Researcher: The target is the glycine cleavage system H protein, and the binder is a 71-residue minibinder.

Target sequence: MNPNDRSYTREHEWIIVEDAGTRRALVGITHFAQDQLGDIVYFELPKVGDTVAQLGKMGEVESVKAVSDLYSPVSGEVIEINSALTDRPELTNEDPFGEGWLVRVTMSDATELDSLLSAEEYNAFVAEQH

Starting binder: DEEKVRIIREVVDERLAGFSRKAREITFQYLRVWLRHGPFYRHLSRSRLLTPEDKALAREIRPELEARFDQ

Computed backbone of the complex, before any changes:
């Protein structure tokens, strides 16, 4: 179930605005993404202070089945990473929309959100893949 | 099983002490998956993030773990 409170990329990431005034947002991967990956064993995440670009590679995820690139939904600066994933990367399998979040960013251009998919649009996109 | 996970952590920290933190954490997580689901070596061989040396040592750890699980 893809929540309606956030936006989605075609690369199966989500972004939710935590505070519009400070342009703070949280980024993760969808239930579909973690299901396709299987048991996640490692995340290679950007560092706090790194700049990310909209739909640019920001890291990698390794599962028992595959290694996949992670892409940022927006341009901005990484201000926090989910340090729990070092010890428990399976949190992203268990709760991809909550405790399994990946990075927190300050968006450099919030208008980039307009190009992303709504939950309804993302649901339609995922349905076409199968 | 908390106790077996604790044993895995101990063995990885002992046997991979001279390896990078990344190698130790990836190896630990693969062994946790092995504990739950079965054949460890197949999944390990697919890792893009571990060196061949990392993988070789991880494969050697399994008999040690099995011996300690029986204690």
């Amino acid at each position: 179930m893809n929540p309606n409170d956030r936006s989605y990329t075609r690369e199966h990431e989500w972004i939710i605005v935590e505070d519009a005034g400070t342009r703070r947002a949280l980024v993760g991967i969808t239930h579909f993404a973690q299901d396709q990956l299987g048991d996640i064993v490692y995340f290679e995440l950007p560092k706090v202070g790194d700049t990310v670009a909209q739909l640019g590679k920001m890291g990698e995820v390794e599962s028992v089945k595959a290694v996949s690139d992670l892409y940022s939904p927006v341009s901005g600066e990484v201000i926090e990473i989910n340090s729990a994933l070092t010890d428990r990367p399976e949190l992203t399998n268990e709760d991809p929309f909550g405790e399994g979040w990946l990075v927190r960013v300050t968006m450099s251009d919030a208008t980039e959100l307009d190009s992303l998919l709504s939950a309804e649009e993302y649901n339609a996109f995922v349905a076409e893949q199968h | 099983d908390e106790e077996k996970v604790r044993i895995i952590r101990e063995v990885v920290d002992e046997r991979l002490a001279g390896f990078s933190r990344k190698a130790r954490e990836i190896t630990f997580q693969y062994l946790r998956v092995w504990l739950r689901h079965g054949p460890f070596y197949r999944h390990l061989s697919r890792s893009r993030l571990l060196t061949p040396e990392d993988k070789a040592l991880a494969r050697e750890i399994r008999p040690e773990l099995e011996a300690r699980f029986d204690q």

What is the site like?

Modeller: It spans strands, loops and a helical stretch, with target Val41, Tyr42 and Val64 among acidic residues such as Glu44, Glu62, Asp87 and Glu90. All structures and binding effects here are predictions, not measurements. Each trial is compared with the parent, the best design so far.

Researcher: What does E25A+I26L do in the binder's second helix?

Modeller: Predicted binding is weaker. Neither this variant nor the start has a reliable placement on the target, so contacts cannot explain the difference.

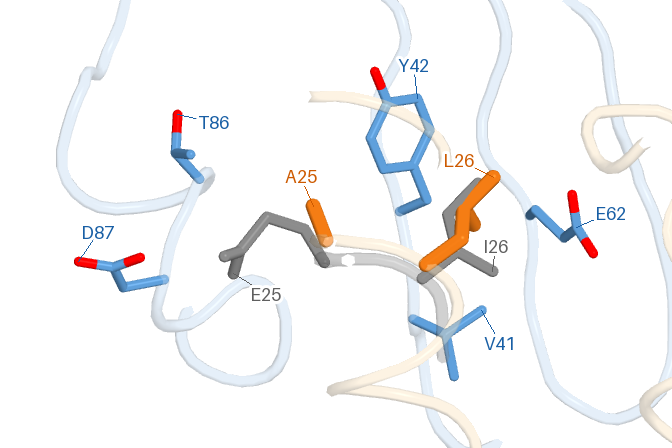
E25A+I26L near target Val41, Tyr42 and Thr86, with old side chains gray, new ones orange and target residues blue. Throughout, dashed lines are the polar contacts of just the one model drawn; a bond that most other predictions lack is treated as absent in the text.

Researcher: And E25A+Q29N+R32K, in the same helix?

Modeller: Predicted binding is stronger, making this the parent. A defined pose emerges: binder Ala25 rests against target Tyr42 and Thr86, while Asn29 hydrogen-bonds to the target backbone at Val41 and Thr86. Binder Lys32 bonds to the backbone of target Asp87 and forms a salt bridge with Glu90. Smaller side chains may let the helix settle closer, though no replacement can take sole credit.

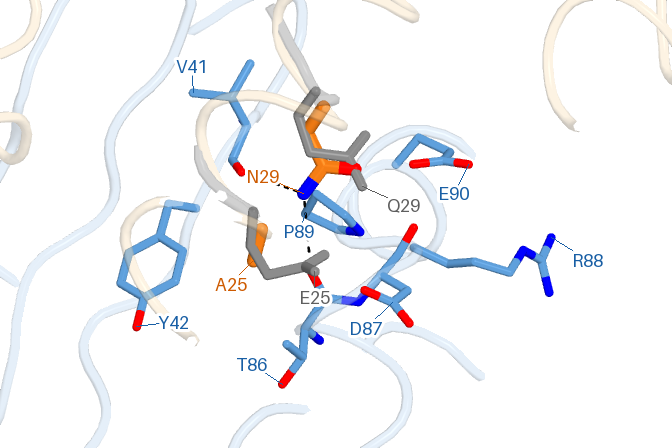
Q29N+E25A near target Val41, Tyr42, Thr86 and Pro89.

Researcher: What about R9Y+K22F+Y30L+Y41F, across the first three helices?

Modeller: It is expected to hurt greatly, and the pose becomes uncertain. The parent's Arg9 and Lys22 pair with target Asp87 and Glu44, and its Tyr30 hydrogen-bonds to target Glu62. Their replacements cannot reproduce these interactions, a plausible reason for the loss.

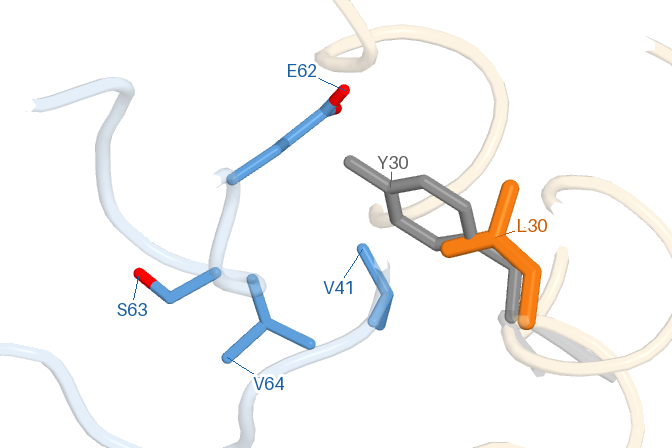
Y30L near target Val41, Glu62 and Val64.

Researcher: How does I26V+K32G fare in helix 2?

Modeller: Predicted binding is much weaker, with no dependable pose. Valine offers less surface than the isoleucine lying against target Tyr42. Glycine removes the charge that pairs with target Glu90 and may also loosen the helix.

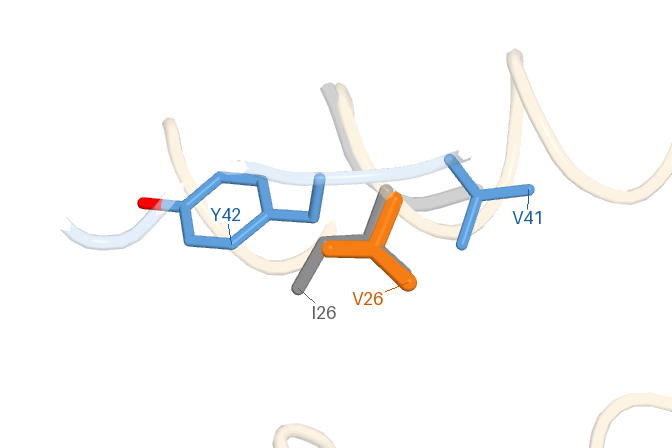
I26V beside target Val41 and Tyr42.

Researcher: What comes of Y30H+L49K, in helix 2 and a loop?

Modeller: The pair is expected to hurt. Binder His30 still touches target Val41 but loses tyrosine's contacts with Glu62 and Val64. Binder Lys49 trades leucine's packing against target Tyr42 and Glu62 for a salt bridge to Glu60, which apparently does not cover the losses.

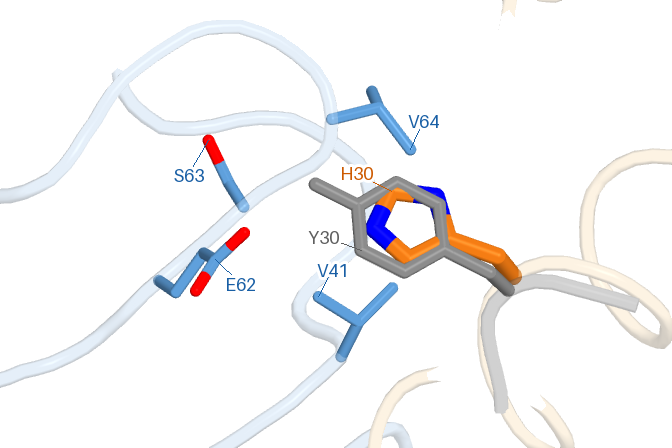
Y30H beside target Val41, Glu62 and Val64.

Researcher: And F28W+K32R+S47E, also in helix 2 and that loop?

Modeller: Predicted binding is far weaker, and placement is unreliable. The parent's Phe28 only grazes target Asp87, while its Ser47 hydrogen-bonds to target Glu62. Glutamate could repel that acid, and the larger tryptophan and arginine may disturb the fit around target Asp87 and Glu90.

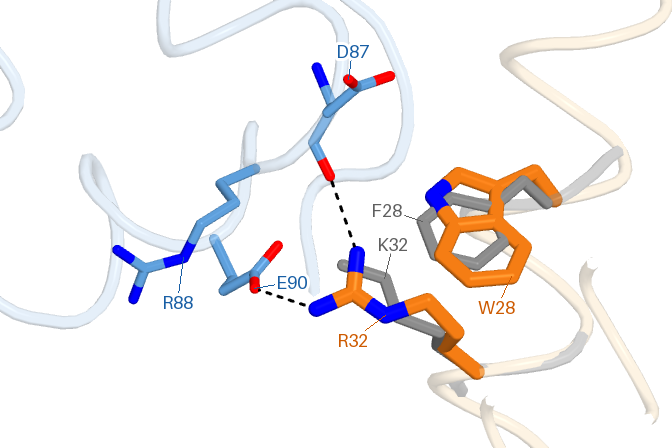
K32R+F28W near target Asp87, Arg88 and Glu90.

Researcher: What does H37T+A58G do, in helices 2 and 4?

Modeller: Predicted binding is essentially unchanged, so the parent stays. The hydrogen bond from binder His37 to target Asp39 disappears, as does packing between binder Tyr30 and target Glu62, suggesting both are dispensable. Binder position 58 makes no lasting contact.

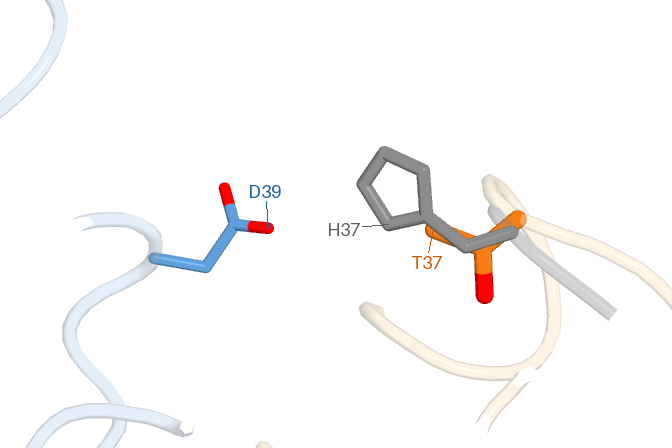
H37T near target Asp39.

Researcher: What about K22R+I26L+H43N+L65A, across helices 2 to 4?

Modeller: Predicted binding is much stronger, and this becomes the parent. Binder Arg22 retains lysine's contacts with target Tyr42 and Glu44. Binder Leu26 reaches target Val41, Tyr42 and Glu62, where isoleucine meets only Tyr42. Binder Asn43 gains contact with target Val64, while position 65 stays off the interface. The unchanged binder Arg48 adds a backbone hydrogen bond to target Glu62. Broader coverage may explain the gain, despite some lost contacts at binder Tyr30 and His37.

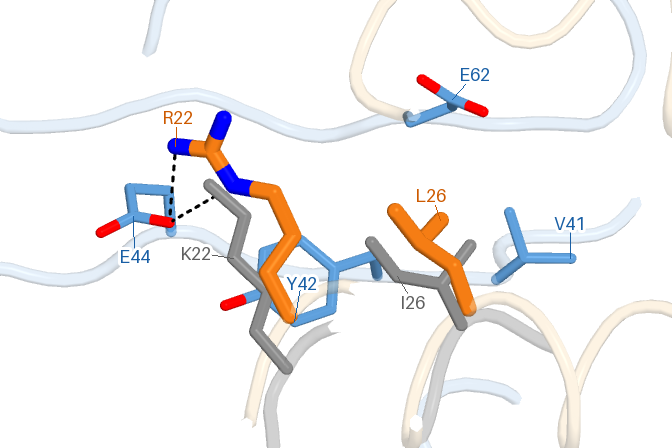
I26L+K22R beside target Val41, Tyr42, Glu44 and Glu62.

Researcher: How does A25V+F28R+Y30R+S47Y compare?

Modeller: It is expected to hurt badly, leaving no trustworthy pose. Valine may crowd alanine's place against target Tyr42. The arginines replace rings lying against target Asp87, Val41 and Val64, and tyrosine may be too long to reproduce serine's bond to target Glu62.

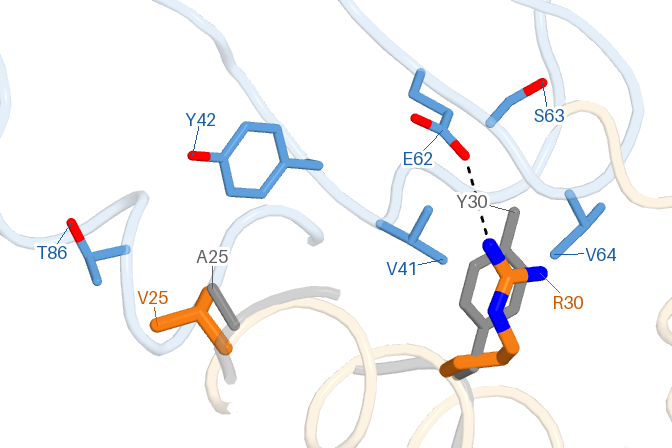
Y30R+A25V near target Val41, Tyr42, Glu62 and Val64.

Researcher: And R22Y+V33H, along helix 2?

Modeller: Predicted binding is much weaker. Binder Tyr22 keeps contact with target Tyr42 but loses the Glu44 salt bridge. Binder His33 preserves valine's packing against target Asp39 and Val64 and adds a hydrogen bond to Asp39. The lost charge pair may outweigh that bond, or histidine may fit poorly.

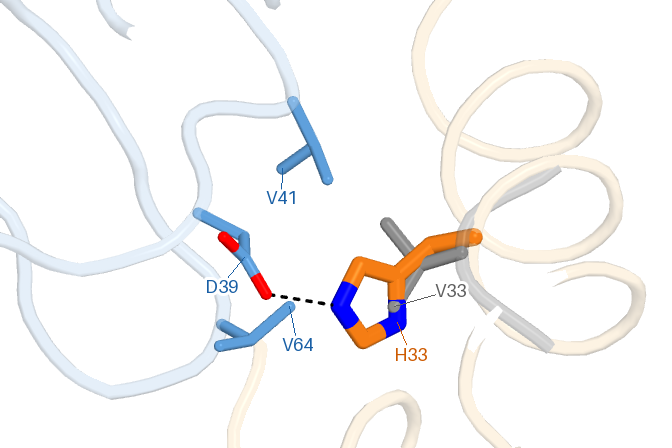
V33H beside target Asp39, Val41 and Val64.

Researcher: What happens with D1S+V5I+R21E+N43D, from the amino terminus to helix 3?

Modeller: Weaker binding is predicted, although contacts are gained. The first two positions stay off the interface, binder Glu21 meets target Thr86 more fully, and Asp43 still touches target Val64. Adding negative charge near an acidic surface may be the cost.

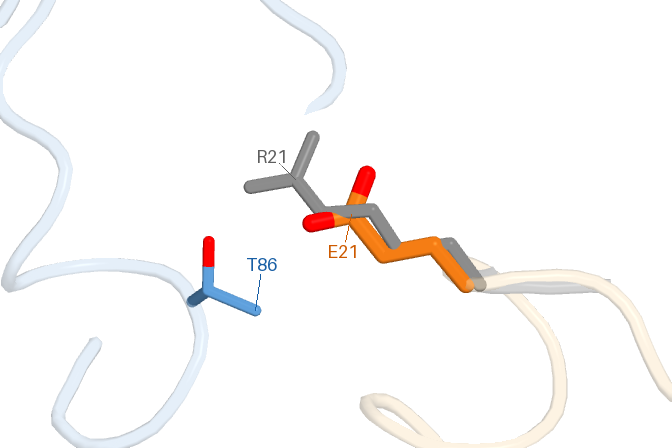
R21E beside target Thr86.

Researcher: What about R22K+L26I+K32R+N43H, restoring four starting residues?

Modeller: Together they are expected to hurt greatly. Binder positions 22 and 43 keep their contacts, but Ile26 reaches only target Tyr42. Binder Arg32 retains the bridge to target Glu90 without the backbone bond to Asp87. Links from binder Arg9 to target Asp87 and from Asn29 to target Thr86 also vanish. Shape seems to matter even when charge is conserved.

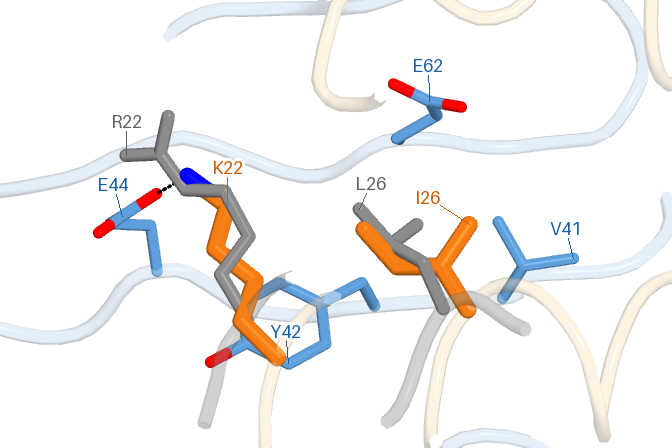
L26I+R22K near target Val41, Tyr42, Glu44 and Glu62.

Researcher: And N43T+R48K+L49I, in helix 3 and the following loop?

Modeller: Predicted binding is far weaker. All three keep their packing partners, but binder position 48 loses its backbone bond to target Glu62, and Tyr30 leaves target Val64. These modest changes only partly explain so large a drop.

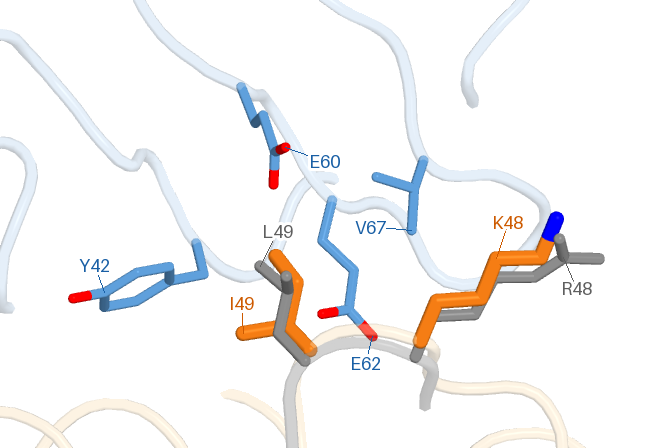
L49I+R48K near target Tyr42, Glu62 and Val67.

Researcher: What does A25T+L26F+N43Y do?

Modeller: It is expected to hurt severely, and the binder has no reliable placement. Each replacement enlarges a side chain already against target Val41, Tyr42 or Val64, so crowding is a reasonable inference.

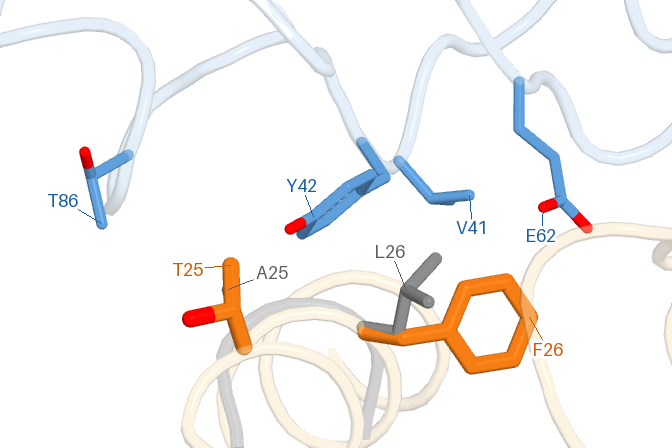
L26F+A25T near target Val41, Tyr42, Glu62 and Thr86.

Researcher: How about R22K+N29H+V33Y+L49N?

Modeller: Much weaker binding is predicted. Binder positions 22 and 33 keep their partners, but His29 lacks asparagine's bond to the backbone of target Val41. Binder Asn49 gains a hydrogen bond to target Glu62 while giving up packing against Tyr42 and Glu62, and binder Arg48 loses its backbone bond. Both helix and loop appear less well anchored.

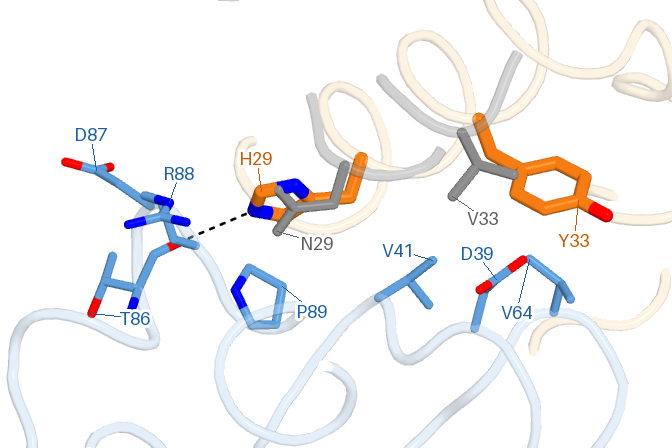
N29H+V33Y near target Asp39, Val41, Val64 and Thr86.

Researcher: What follows from R9E+R21G+R22M+L26Y, in the first two helices?

Modeller: Predicted binding is far weaker. Binder Glu9 puts a like charge beside target Asp87, Met22 cannot bridge to target Glu44, and Gly21 loses a faint touch on target Thr86. Binder Tyr26 hydrogen-bonds to target Glu62, but both loop backbone bonds to that residue disappear. New salt bridges from binder Arg24 and Arg48 apparently cannot compensate.

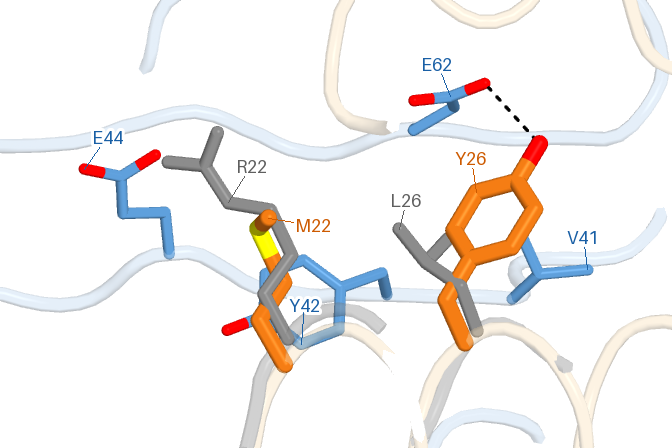
L26Y+R22M beside target Val41, Tyr42, Glu44 and Glu62.

Researcher: And H37T+P39V, in helix 2 and the loop just after it?

Modeller: This pair is expected to help and is carried forward. Binder Thr37 just brushes target Asp39, where this parent's histidine has no lasting contact, and position 39 of the binder stays off the interface. The contacts do not explain the gain.

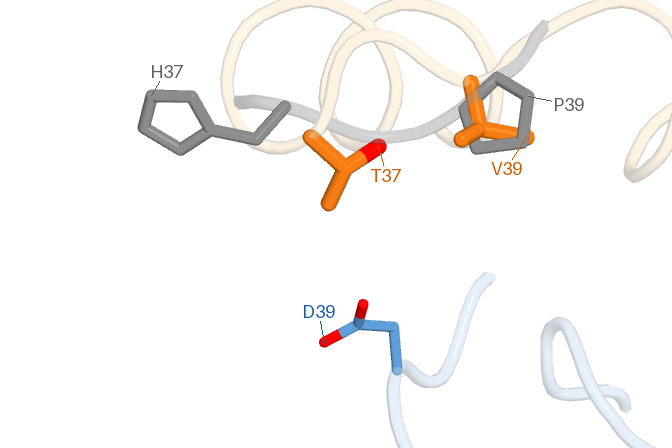
H37T+P39V with target Asp39.

Researcher: What does R22K+L49W+P63A do?

Modeller: Predicted binding is about the same, so the parent stays. Binder Lys22 preserves the bridge to target Glu44, and position 63 in helix 4 has no steady partner. Binder Trp49 keeps leucine's contacts and adds target Glu44, Glu60, Val61 and Val67. More contact brings no net benefit in this combination.

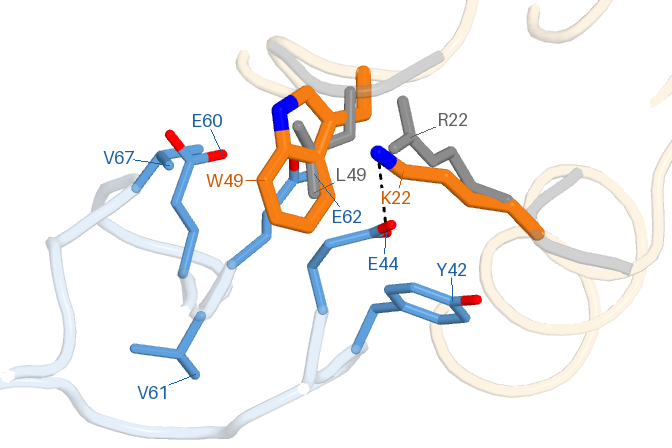
L49W+R22K near target Tyr42, Glu44, Glu60 and Glu62.

Researcher: Which design is best overall?

Modeller: The one carrying K22R+E25A+I26L+Q29N+R32K+H37T+P39V+H43N+L65A. Its predicted binding is much stronger than the start's, and its interface is modelled with confidence.

Final binder: DEEKVRIIREVVDERLAGFSRRARALTFNYLKVWLRTGVFYRNLSRSRLLTPEDKALAREIRPEAEARFDQ

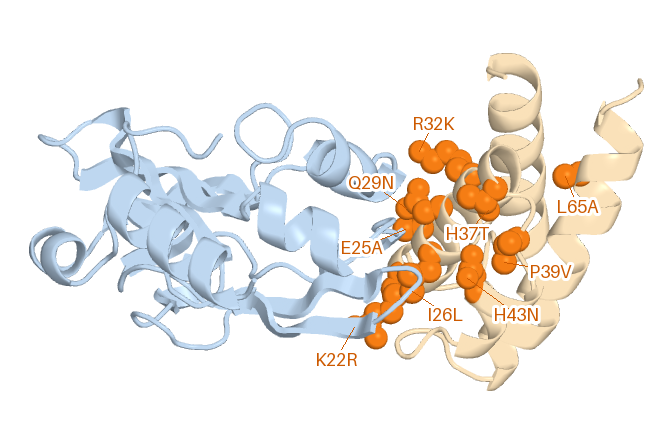
The whole final complex, with the target pale blue, the binder pale orange and side chains that differ from the start as orange spheres.

Researcher: What does this target want from a binder?

Modeller: The predictions favor a closely fitted helix 2. Around target Val41 and Tyr42, that means a small binder Ala25, an aliphatic Leu26 and a short, polar Asn29 that bonds to the target backbone. Binder Tyr30 supplies both a packing ring and a hydrogen bond to target Glu62, while Phe28, Val33 and Asn43 extend the binder's contact surface.

They also favor positive charges: binder Arg9, Arg22, Lys32 and Arg36 pair with target Asp87, Glu44, Glu90 and Asp39, respectively, and lysine can make the same bridge at 22. In the binder's loop, Ser47, Arg48 and a hydrophobic residue at 49, leucine or possibly tryptophan, hold target Glu62.

Combinations that remove those charges, add acids near the site, enlarge binder positions 25 and 26, or break the loop's backbone bonds are expected to hurt. Because every trial combines replacements, each single-position preference remains an inference.